A minibinder against a Parcubacteria histidine phosphatase family protein

The site on this histidine phosphatase family protein, from the Parcubacteria group, poses a problem of mixed chemistry. Acidic and basic side chains lie among aromatic rings and exposed backbone, spread over helices, strands and loops. Covering such a surface displaces water from polar groups, a cost the binder has to repay. Every structure and effect on binding described here is a computational prediction, and none is a measurement.

Target sequence: MSAIKKLFIMRHAESLEDIDKTAYERIADEDMPLTDFGKEQAVRFGQQFANEIGRSENLRVLLSPSKRVLETAQLVVSGVPKRVRWSLITDNLISKQNWGDVTVHNRAEIEKERYRIGVLRYHFPGGESGSEMLFRFDLFAKKLEQEITGGVVENFLVITHGFEFRVLLKSLLGWTEEYFESLAHPLHCEMKRVAYDNDSFLLLDEIRIYDQSGNPNFVQRQKNS

Starting design, a minibinder of 63 residues: MKRKLTKEESEELKKQFDDFMEAHSNGEVSIEEYSDFKEKMDNLVFFYEFDDELFEKVDYLFG

Here is the predicted structure of the unmutated complex.
């Protein structure tokens, strides 16, 4: 019997723009570095992630092509046992949504409108809509399925961004737009385990959704429905 | 139902956010505390209409 194939979906660690919005005036988005706290998050995650590999001897890491994602990946794999052969491979299909003309000065106004319209429907001026994102993430999911079923690699780690993390899960799991809109934002270094079985993907972890009662101190967690 | 925060509620949340970020910058926040605070702010943004100043403070939660 072939070895069990494991898929992990992850958001990168805390980066500079998360604590300093003016960083965009000096640094291109693709060049944003991790904070010192973000490096601690990634190292801690790598120590825990080593347990998920178990006795397996191979790992493929698929990355959004941003500095903060690469730095997260490098710190995570530094915790993986030496017997494990790993690779870091960038893929533009899972890159951050193109926000176009967003600046420090218009971001809050744009985000309010985006949430009013719906994040999957909103089209950033000069940028990419959520629907355009869905198309390329669906292509990535098909590519990933072929890699999982057609090769010898036992473990796959995909590292991307917050919105993109949720879009990827929607693509893999076939979630509706309505269900997608109920998903809470992932935390930095949050990871979900996904199985591939019977020609489909299945979420193995609970997912956080917004509390429908409107109580901000409750977070509901649900398995994939 | 997404209601608008009162002025008093908004100022209280701004203070909580500022106190949290100061503690974080001083290395006084654990990874667990960081995660809990971010989750709280994310939930609040979903259920309440924030004034512009408060929204700008928490906007980084969206990555």
């Amino acid at each position: 019997m072939s070895a069990i194939k494991k898929l992990f979906i992850m958001r990168h660690a805390e980066s500079l723009e998360d604590i300093d919005k003016t960083a965009y005036e000096r640094i291109a988005d693709e060049d944003m570095p991790l904070t010192d706290f973000g490096k601690e998050q990634a190292v801690r995650f790598g120590q825990q992630f080593a347990n998920e590999i178990g006795r397996s001897e191979n790992l493929r890491v698929l990355l959004s092509p941003s500095k903060r994602v690469l730095e997260t990946a490098q710190l995570v794999v530094s915790g993986v046992p030496k017997r494990v052969r790993w690779s870091l491979i960038t893929d533009n299909l899972i890159s951050k949504q193109n926000w176009g003309d967003v600046t420090v000065h218009n971001r809050a106004e744009i985000e309010k409108e985006r949430y009013r319209i719906g994040v999957l429907r909103y089209h950033f001026p000069g940028g990419e809509s959520g629907s355009e994102m869905l198309f390329r993430f669906d292509l990535f999911a098909k590519k990933l399925e072929q890699e999982i079923t057609g090769g010898v690699v036992e473990n796959f780690l995909v590292i991307t961004h917050g919105f993109e993390f949720r879009v990827l899960l929607k693509s893999l799991l076939g979630w509706t737009e309505e269900y997608f809109e109920s998903l809470a934002h992932p935390l930095h270094c949050e990871m979900k385990r996904v199985a591939y079985d019977n020609d489909s993907f299945l979420l193995l972890d609970e997912i956080r959704i917004y509390d429908q009662s409107g109580n901000p101190n409750f977070v509901q967690r649900q398995k994939n429905s | 139902m997404k209601r608008k925060l009162t002025k008093e509620e908004s100022e209280e949340l701004k203070k909580q956010f500022d106190d949290f970020m100061e503690a974080h910058s001083n290395g006084e926040v654990s990874i667990e505390e960081y995660s809990d605070f971010k989750e709280k702010m994310d939930n609040l943004v979903f259920f309440y209409e924030f004034d512009d100043e408060l929204f700008e403070k928490v906007d980084y939660l969206f990555g």

The binder has three helices. The first reaches the target's Glu14 and Phe37, the second runs from there to the target's His185 and Tyr210, and the third lies along the target helix carrying Arg107, Glu111 and Lys112. Each candidate is made from the best design so far, initially the starting design.

Candidate 1. Asparagine goes in place of Asp59, on the binder's third helix. The aspartate rests against the target's Arg107 and forms a salt bridge with it, but also lies near the like-charged Glu111. With this change, the binder may well bind less avidly in the model, and it is not kept. The variant has no reliably predicted placement. Possibly the amide gives up the charge pairing while offering no nonpolar surface in return.

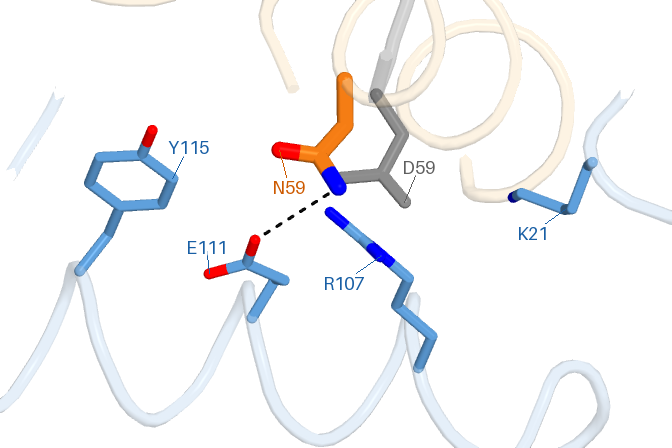
Asparagine (orange, new) in place of Asp59 (gray, old), with the target's Lys21, Arg107, Glu111 and Tyr115 in blue. Here and below, any dashes link polar atoms that lie close in one sampled model; the description keeps to bonds found in a majority of the models.

Candidate 2. Leucine goes in place of Asp42, on the binder's second helix, where the aspartate touches and hydrogen bonds to the target's His185 and Tyr210. For this variant, predicted affinity declines, so aspartate stays. The bound arrangement is uncertain, but leucine cannot hydrogen bond through its side chain and probably leaves polar target groups unpartnered.

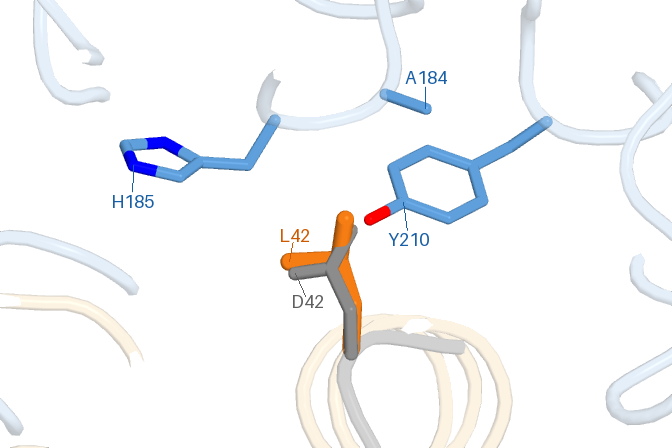
Leucine in place of Asp42, with the target's Ala184, His185 and Tyr210.

Candidate 3. The binder's second helix takes valine in place of Ile31 and serine in place of Phe46. The isoleucine nestles against the target's Phe37, Gln41 and Arg44, and the phenylalanine against its Tyr210. Computed affinity falls relative to the best design so far, and both changes are dropped. No dependable structure emerges. Lost nonpolar surface is a plausible cause, though neither change can be blamed separately.

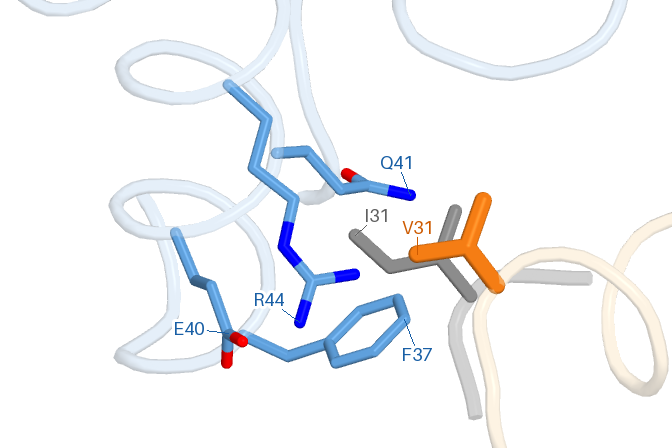
Valine in place of Ile31, with the target's Phe37, Glu40, Gln41 and Arg44.

Candidate 4. This binder has valine in place of Phe46, which meets the target's Tyr210, and glutamine in place of Tyr60, a third-helix residue lying against the target's Asp18. It is predicted to perform on a par with the best design so far and is not adopted. Valine still reaches Tyr210, while glutamine only grazes the target's Glu17, Asp18, Ile19 and Lys21. Elsewhere, binder Ser35 meets target Leu187, and binder Lys38 approaches the like-charged target Arg11. Neither replaced ring seems indispensable.

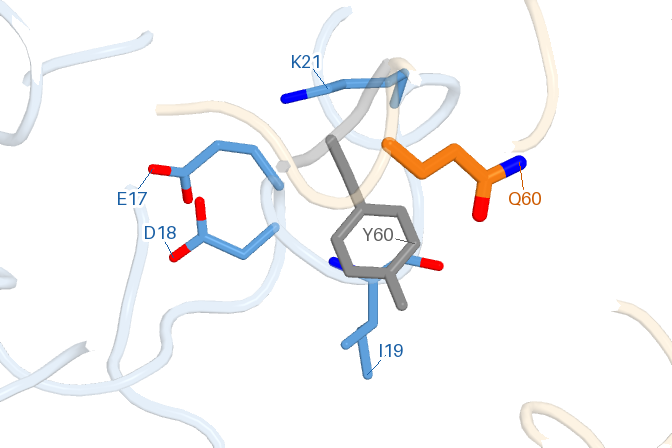
Glutamine in place of Tyr60, with the target's Glu17, Asp18, Ile19 and Lys21.

Candidate 5. The binder takes asparagine in place of His24 and tyrosine in place of Phe46. The histidine, on the first helix, hydrogen bonds to the target's Glu14 and leans on its Phe37, while the phenylalanine contacts its Tyr210. Adding this pair is expected to weaken binding, and it is set aside. The model cannot place the variant with confidence. The shorter asparagine may miss the histidine's partners, but the added tyrosine hydroxyl could also contribute.

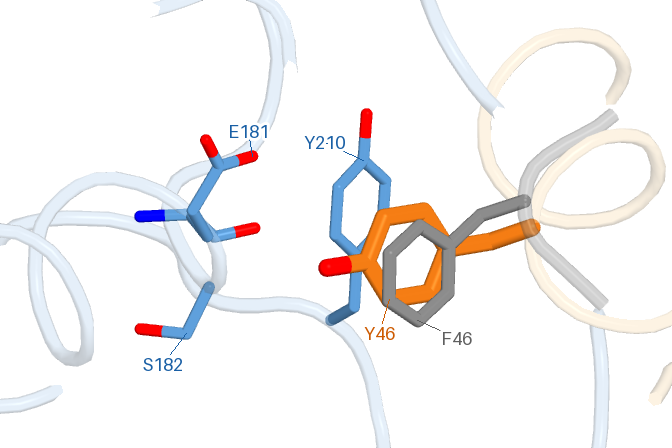
Tyrosine in place of Phe46, laid onto the earlier design's pose, with the target's Glu181, Ser182 and Tyr210.

Candidate 6. Threonine goes in place of Asp59, the binder carboxylate paired with the target's Arg107 and close to its Glu111. With threonine, the modelled binder may well bind just as before, and the change is not retained. The new residue only brushes those side chains. The backbone of binder Phe62 gains a hydrogen bond to target Arg11, which binder Lys38 also approaches. The salt bridge thus appears dispensable, perhaps because relief from repulsion and a slightly more nonpolar side chain offset its loss.

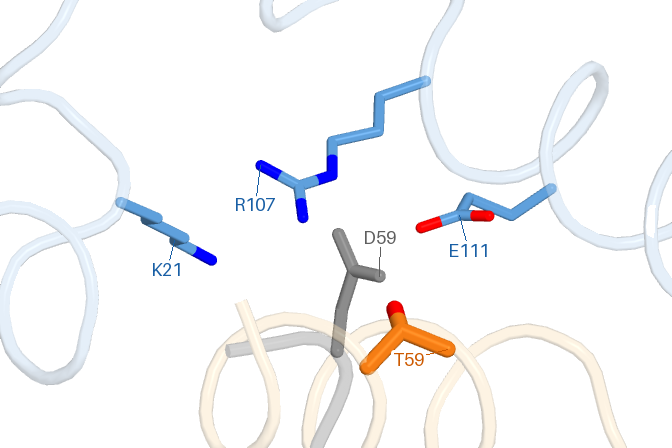
Threonine in place of Asp59, with the target's Lys21, Arg107 and Glu111.

Candidate 7. Leucine goes in place of Val29, a binder loop residue that scarcely reaches the target's Phe37. For this variant, predicted affinity holds steady, and valine stays. Leucine makes equally little contact, although binder Ser35 now touches target Leu187. The position is probably too peripheral for an extra carbon to matter.

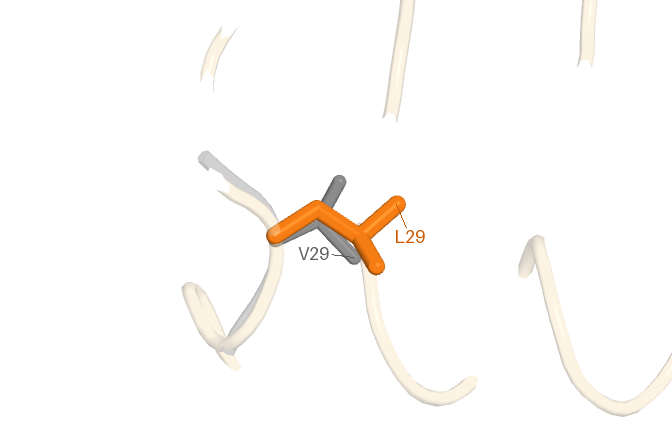
Leucine in place of Val29, with no target residue near enough to be drawn.

Candidate 8. The binder's third helix takes glutamate in place of Phe55 and leucine in place of Phe62. The first ring lies across the target's Ala108, Glu111 and Lys112, and the second against its Tyr115. In silico, affinity declines relative to the best design so far, and neither change is kept. The new contacts cannot be assigned reliably. Trading a ring for a carboxylate beside Glu111 could cost packing and add repulsion, though the leucine's share is unknown.

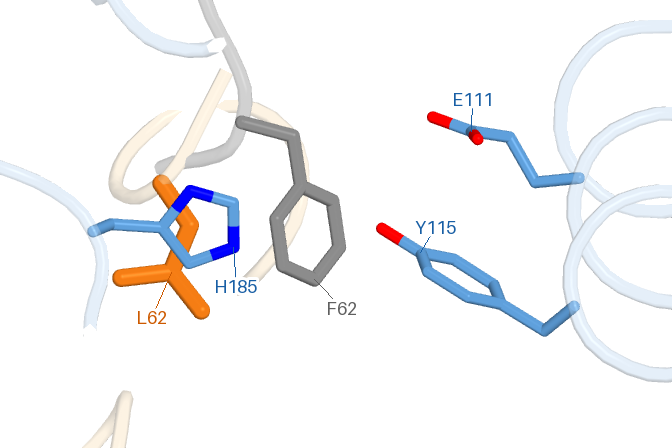
Leucine in place of Phe62, with the target's Glu111, Tyr115 and His185.

Candidate 9. The binder's second helix takes isoleucine in place of Tyr34 and methionine in place of Phe46. The tyrosine hydrogen bonds to the target's Glu14 and lies against both it and Phe37, while the phenylalanine meets the target's Tyr210. This form is predicted to perform worse than the best design so far and is dropped. Its position on the target is unresolved. Losing the tyrosine's ring and hydroxyl may be responsible, but the methionine cannot be excluded.

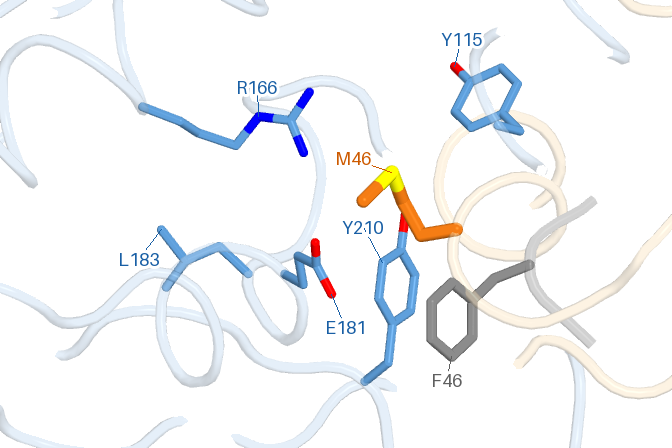
Methionine in place of Phe46, with the target's Tyr115, Arg166, Glu181, Leu183 and Tyr210.

Candidate 10. Phenylalanine goes in place of Val45, which sits on the binder's second helix and makes no consistent contact with the target. Adding it should, by prediction, make binding tighter, and this becomes the best design so far. The ring settles against the target's Tyr115, probably bridging a gap that valine is too short to cross. Binder Ser35 and Glu39 now touch target Leu187, and binder Lys38 lies near target Arg11. The gain comes even though binder Phe50 loses its backbone hydrogen bond to target Lys112 and binder Asp59 its packing against target Arg107.

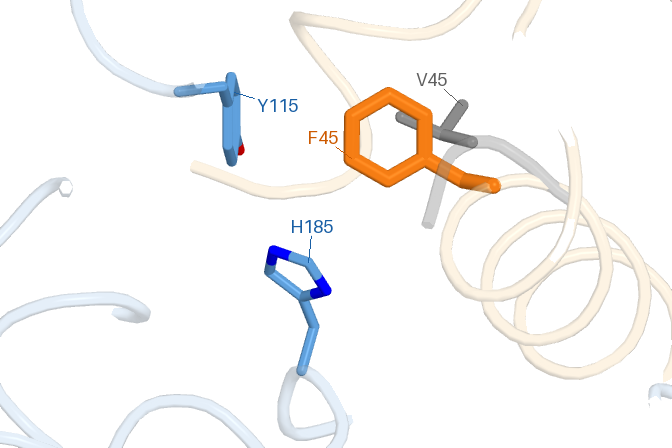
Phenylalanine in place of Val45, with the target's Tyr115 and His185.

Candidate 11. Isoleucine goes in place of the binder's Asp59, which still has its salt bridge to the target's Arg107 and remains near Glu111. With isoleucine, the binder is predicted to bind far more avidly, and the change is carried forward. The side chain fits against the target's Arg107, Ala108 and Glu111. Binder Asp42 also gains contact with target Ala184, and the backbone of binder Asn43 hydrogen bonds to target Tyr210. Charged side chains have hydrocarbon stems, and isoleucine likely covers these better than asparagine or threonine can, although those were tested without binder Phe45.

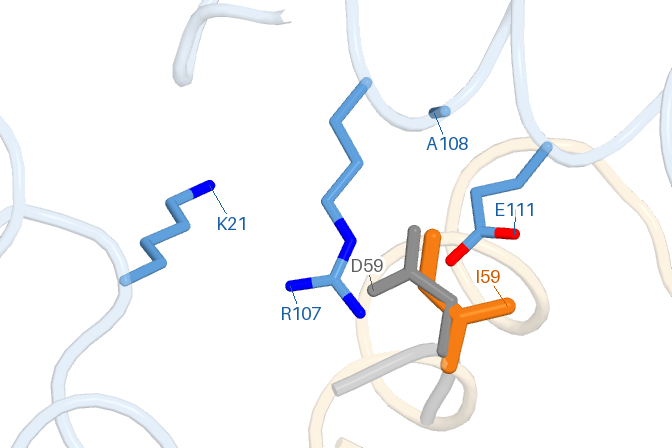
Isoleucine in place of Asp59, with the target's Lys21, Arg107, Ala108 and Glu111.

Candidate 12. The binder takes tyrosine in place of Ser30, a loop residue that skims the target's Phe37, and arginine in place of Phe55, which covers the target's Ala108, Glu111 and Lys112. For this variant, computed affinity declines sharply, and the pair is discarded. Tyrosine remains at the margin, and arginine keeps only the contact with Lys112. The contacts just gained by binder Asp42 and Asn43 vanish, and binder Phe47 shifts from the target's Pro216 to its Asp211 and Gln212. Lost packing at position 55 is the likelier cause, though it is not tested alone.

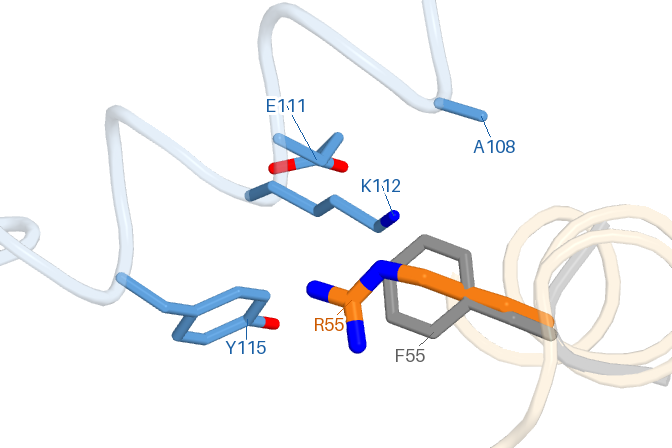
Arginine in place of Phe55, with the target's Ala108, Glu111, Lys112 and Tyr115.

Candidate 13. The binder's second helix takes glutamate in place of Lys38 and histidine in place of Phe46. The lysine touches the target's Leu187 and hydrogen bonds to its Pro186 backbone, but sits near the positive Arg11. The phenylalanine meets the target's Tyr210. In silico, affinity improves over the best design so far, and both changes are kept. Glutamate forms a salt bridge with Arg11, still touches Leu187, and hydrogen bonds to the side chain and backbone of target His188. Histidine maintains the Tyr210 contact. The backbones of binder Leu61, Phe62 and Gly63 gain hydrogen bonds to target Arg11, His185 and Lys96 respectively, while some other packing against target Leu187 and Ala184 is lost. Turning repulsion into attraction is a reasonable explanation, but the credit belongs to the pair.

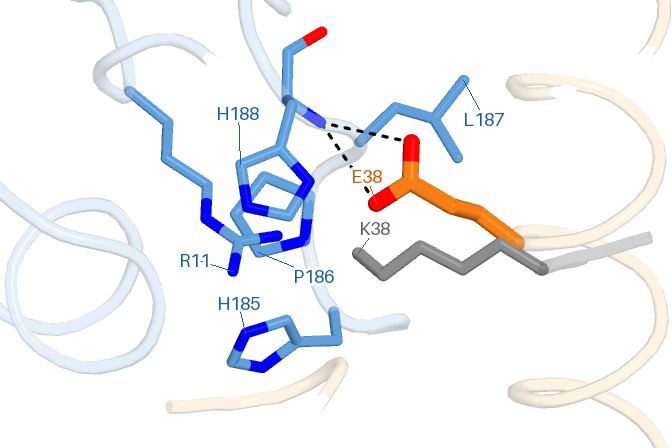
Glutamate in place of Lys38, with the target's Arg11, His185, Pro186, Leu187 and His188.

Candidate 14. Serine goes in place of the binder's Asp42, which contacts the target's His185 and Tyr210, hydrogen bonding to the histidine's backbone and to the tyrosine. The serine form is modelled as performing on a par with the best design so far, so aspartate remains. Only the hydrogen bond to Tyr210 survives. Taken with the leucine result in the starting design, this suggests that polarity matters here more than charge.

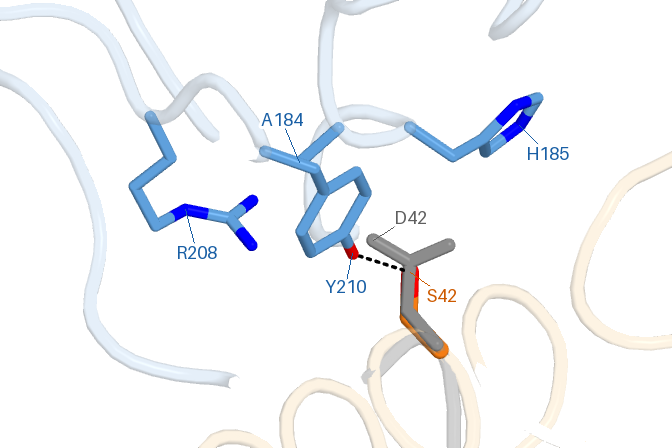
Serine in place of Asp42, with the target's Ala184, His185, Arg208 and Tyr210.

Candidate 15. Glutamine goes in place of Asn43, on the binder's second helix, where the asparagine makes only glancing contact with the target's Tyr210 and Pro216. Adding glutamine is expected to leave binding about the same, and it is not adopted. It touches the target's Tyr210, Asn217 and Val219, and hydrogen bonds to the Pro216 and Asn217 backbone and, through its own backbone, to Tyr210. Binder Glu56 also pairs with target Lys21. These contacts bring no evident gain, perhaps because they merely replace bonds to water.

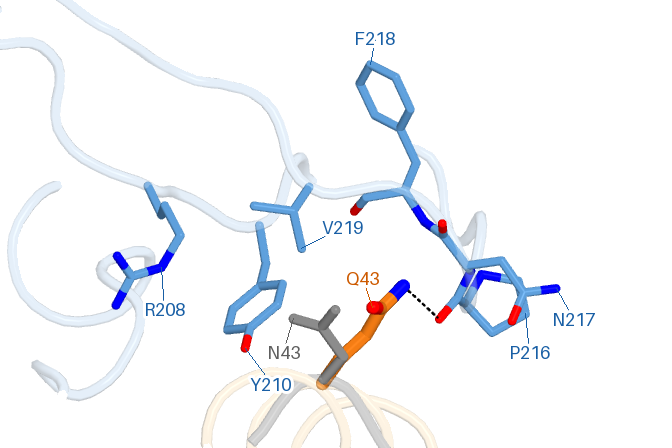
Glutamine in place of Asn43, with target residues including Tyr210, Pro216, Asn217 and Val219.

Candidate 16. Phenylalanine goes in place of Asn43, the same binder residue at the fringe of the target's Tyr210 and Pro216. With this change, the modelled binder may well bind just as before, and asparagine stays. The ring lies against the target's Tyr210, Pro216 and Asn217, and the residue's backbone hydrogen bonds to Tyr210. The contacts do not explain why nothing is gained.

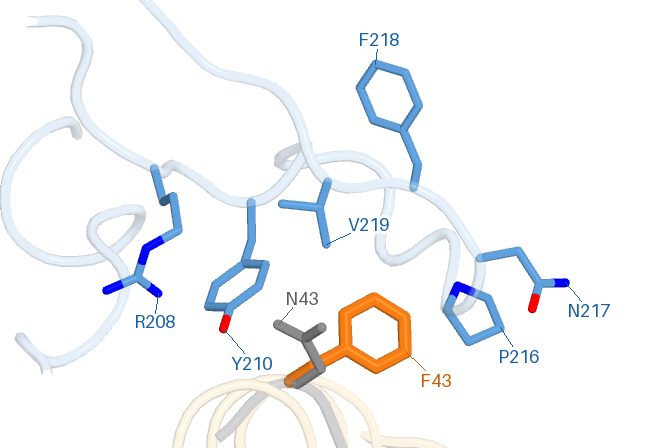
Phenylalanine in place of Asn43, with target residues including Tyr210, Pro216 and Asn217.

The best design overall is candidate 13, which is predicted to bind far better than the start. It carries glutamate in place of Lys38, phenylalanine in place of Val45, histidine in place of Phe46 and isoleucine in place of Asp59, and its interface is modelled with confidence.

Final sequence: MKRKLTKEESEELKKQFDDFMEAHSNGEVSIEEYSDFEEKMDNLFHFYEFDDELFEKVIYLFG

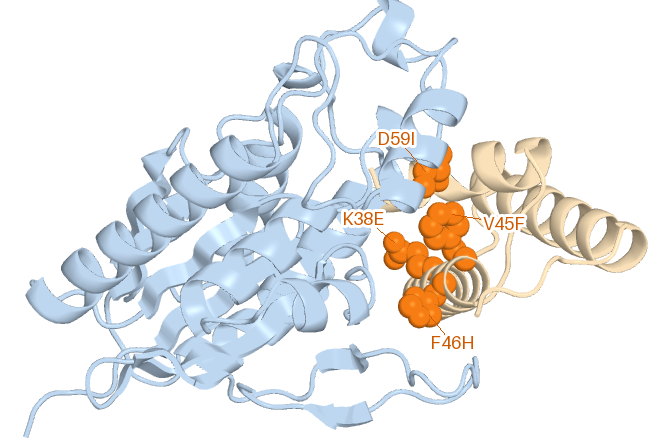
The whole final complex, with the target pale blue, the binder pale orange and the side chains that differ from the start as orange spheres.

The predictions favor nonpolar cover for the target helix from Arg107 to Tyr115, despite its many charges. Isoleucine at binder position 59 and phenylalanine at 45 have the clearest support, since each was tested alone. Paired changes also point to phenylalanine at 55, and to glutamate at 38 facing the target's Arg11 and His188. Binder position 42 appears to need a hydrogen-bonding side chain for the target's Tyr210, either aspartate or serine. The binder's His24, Ile31 and Tyr34, gathered around the target's Phe37, are prudent to retain, though each was changed only together with position 46.

The predictions argue against leucine at binder position 42 and asparagine at 59 and, less directly, against a charged residue at 55 or a positive one facing the target's Arg11. Binder position 46 accepts histidine or valine in the pairs tried, while serine, tyrosine and methionine appear there only in pairs that fare worse. Larger side chains at binder positions 29 and 43 offer no predicted benefit, even where they add contacts.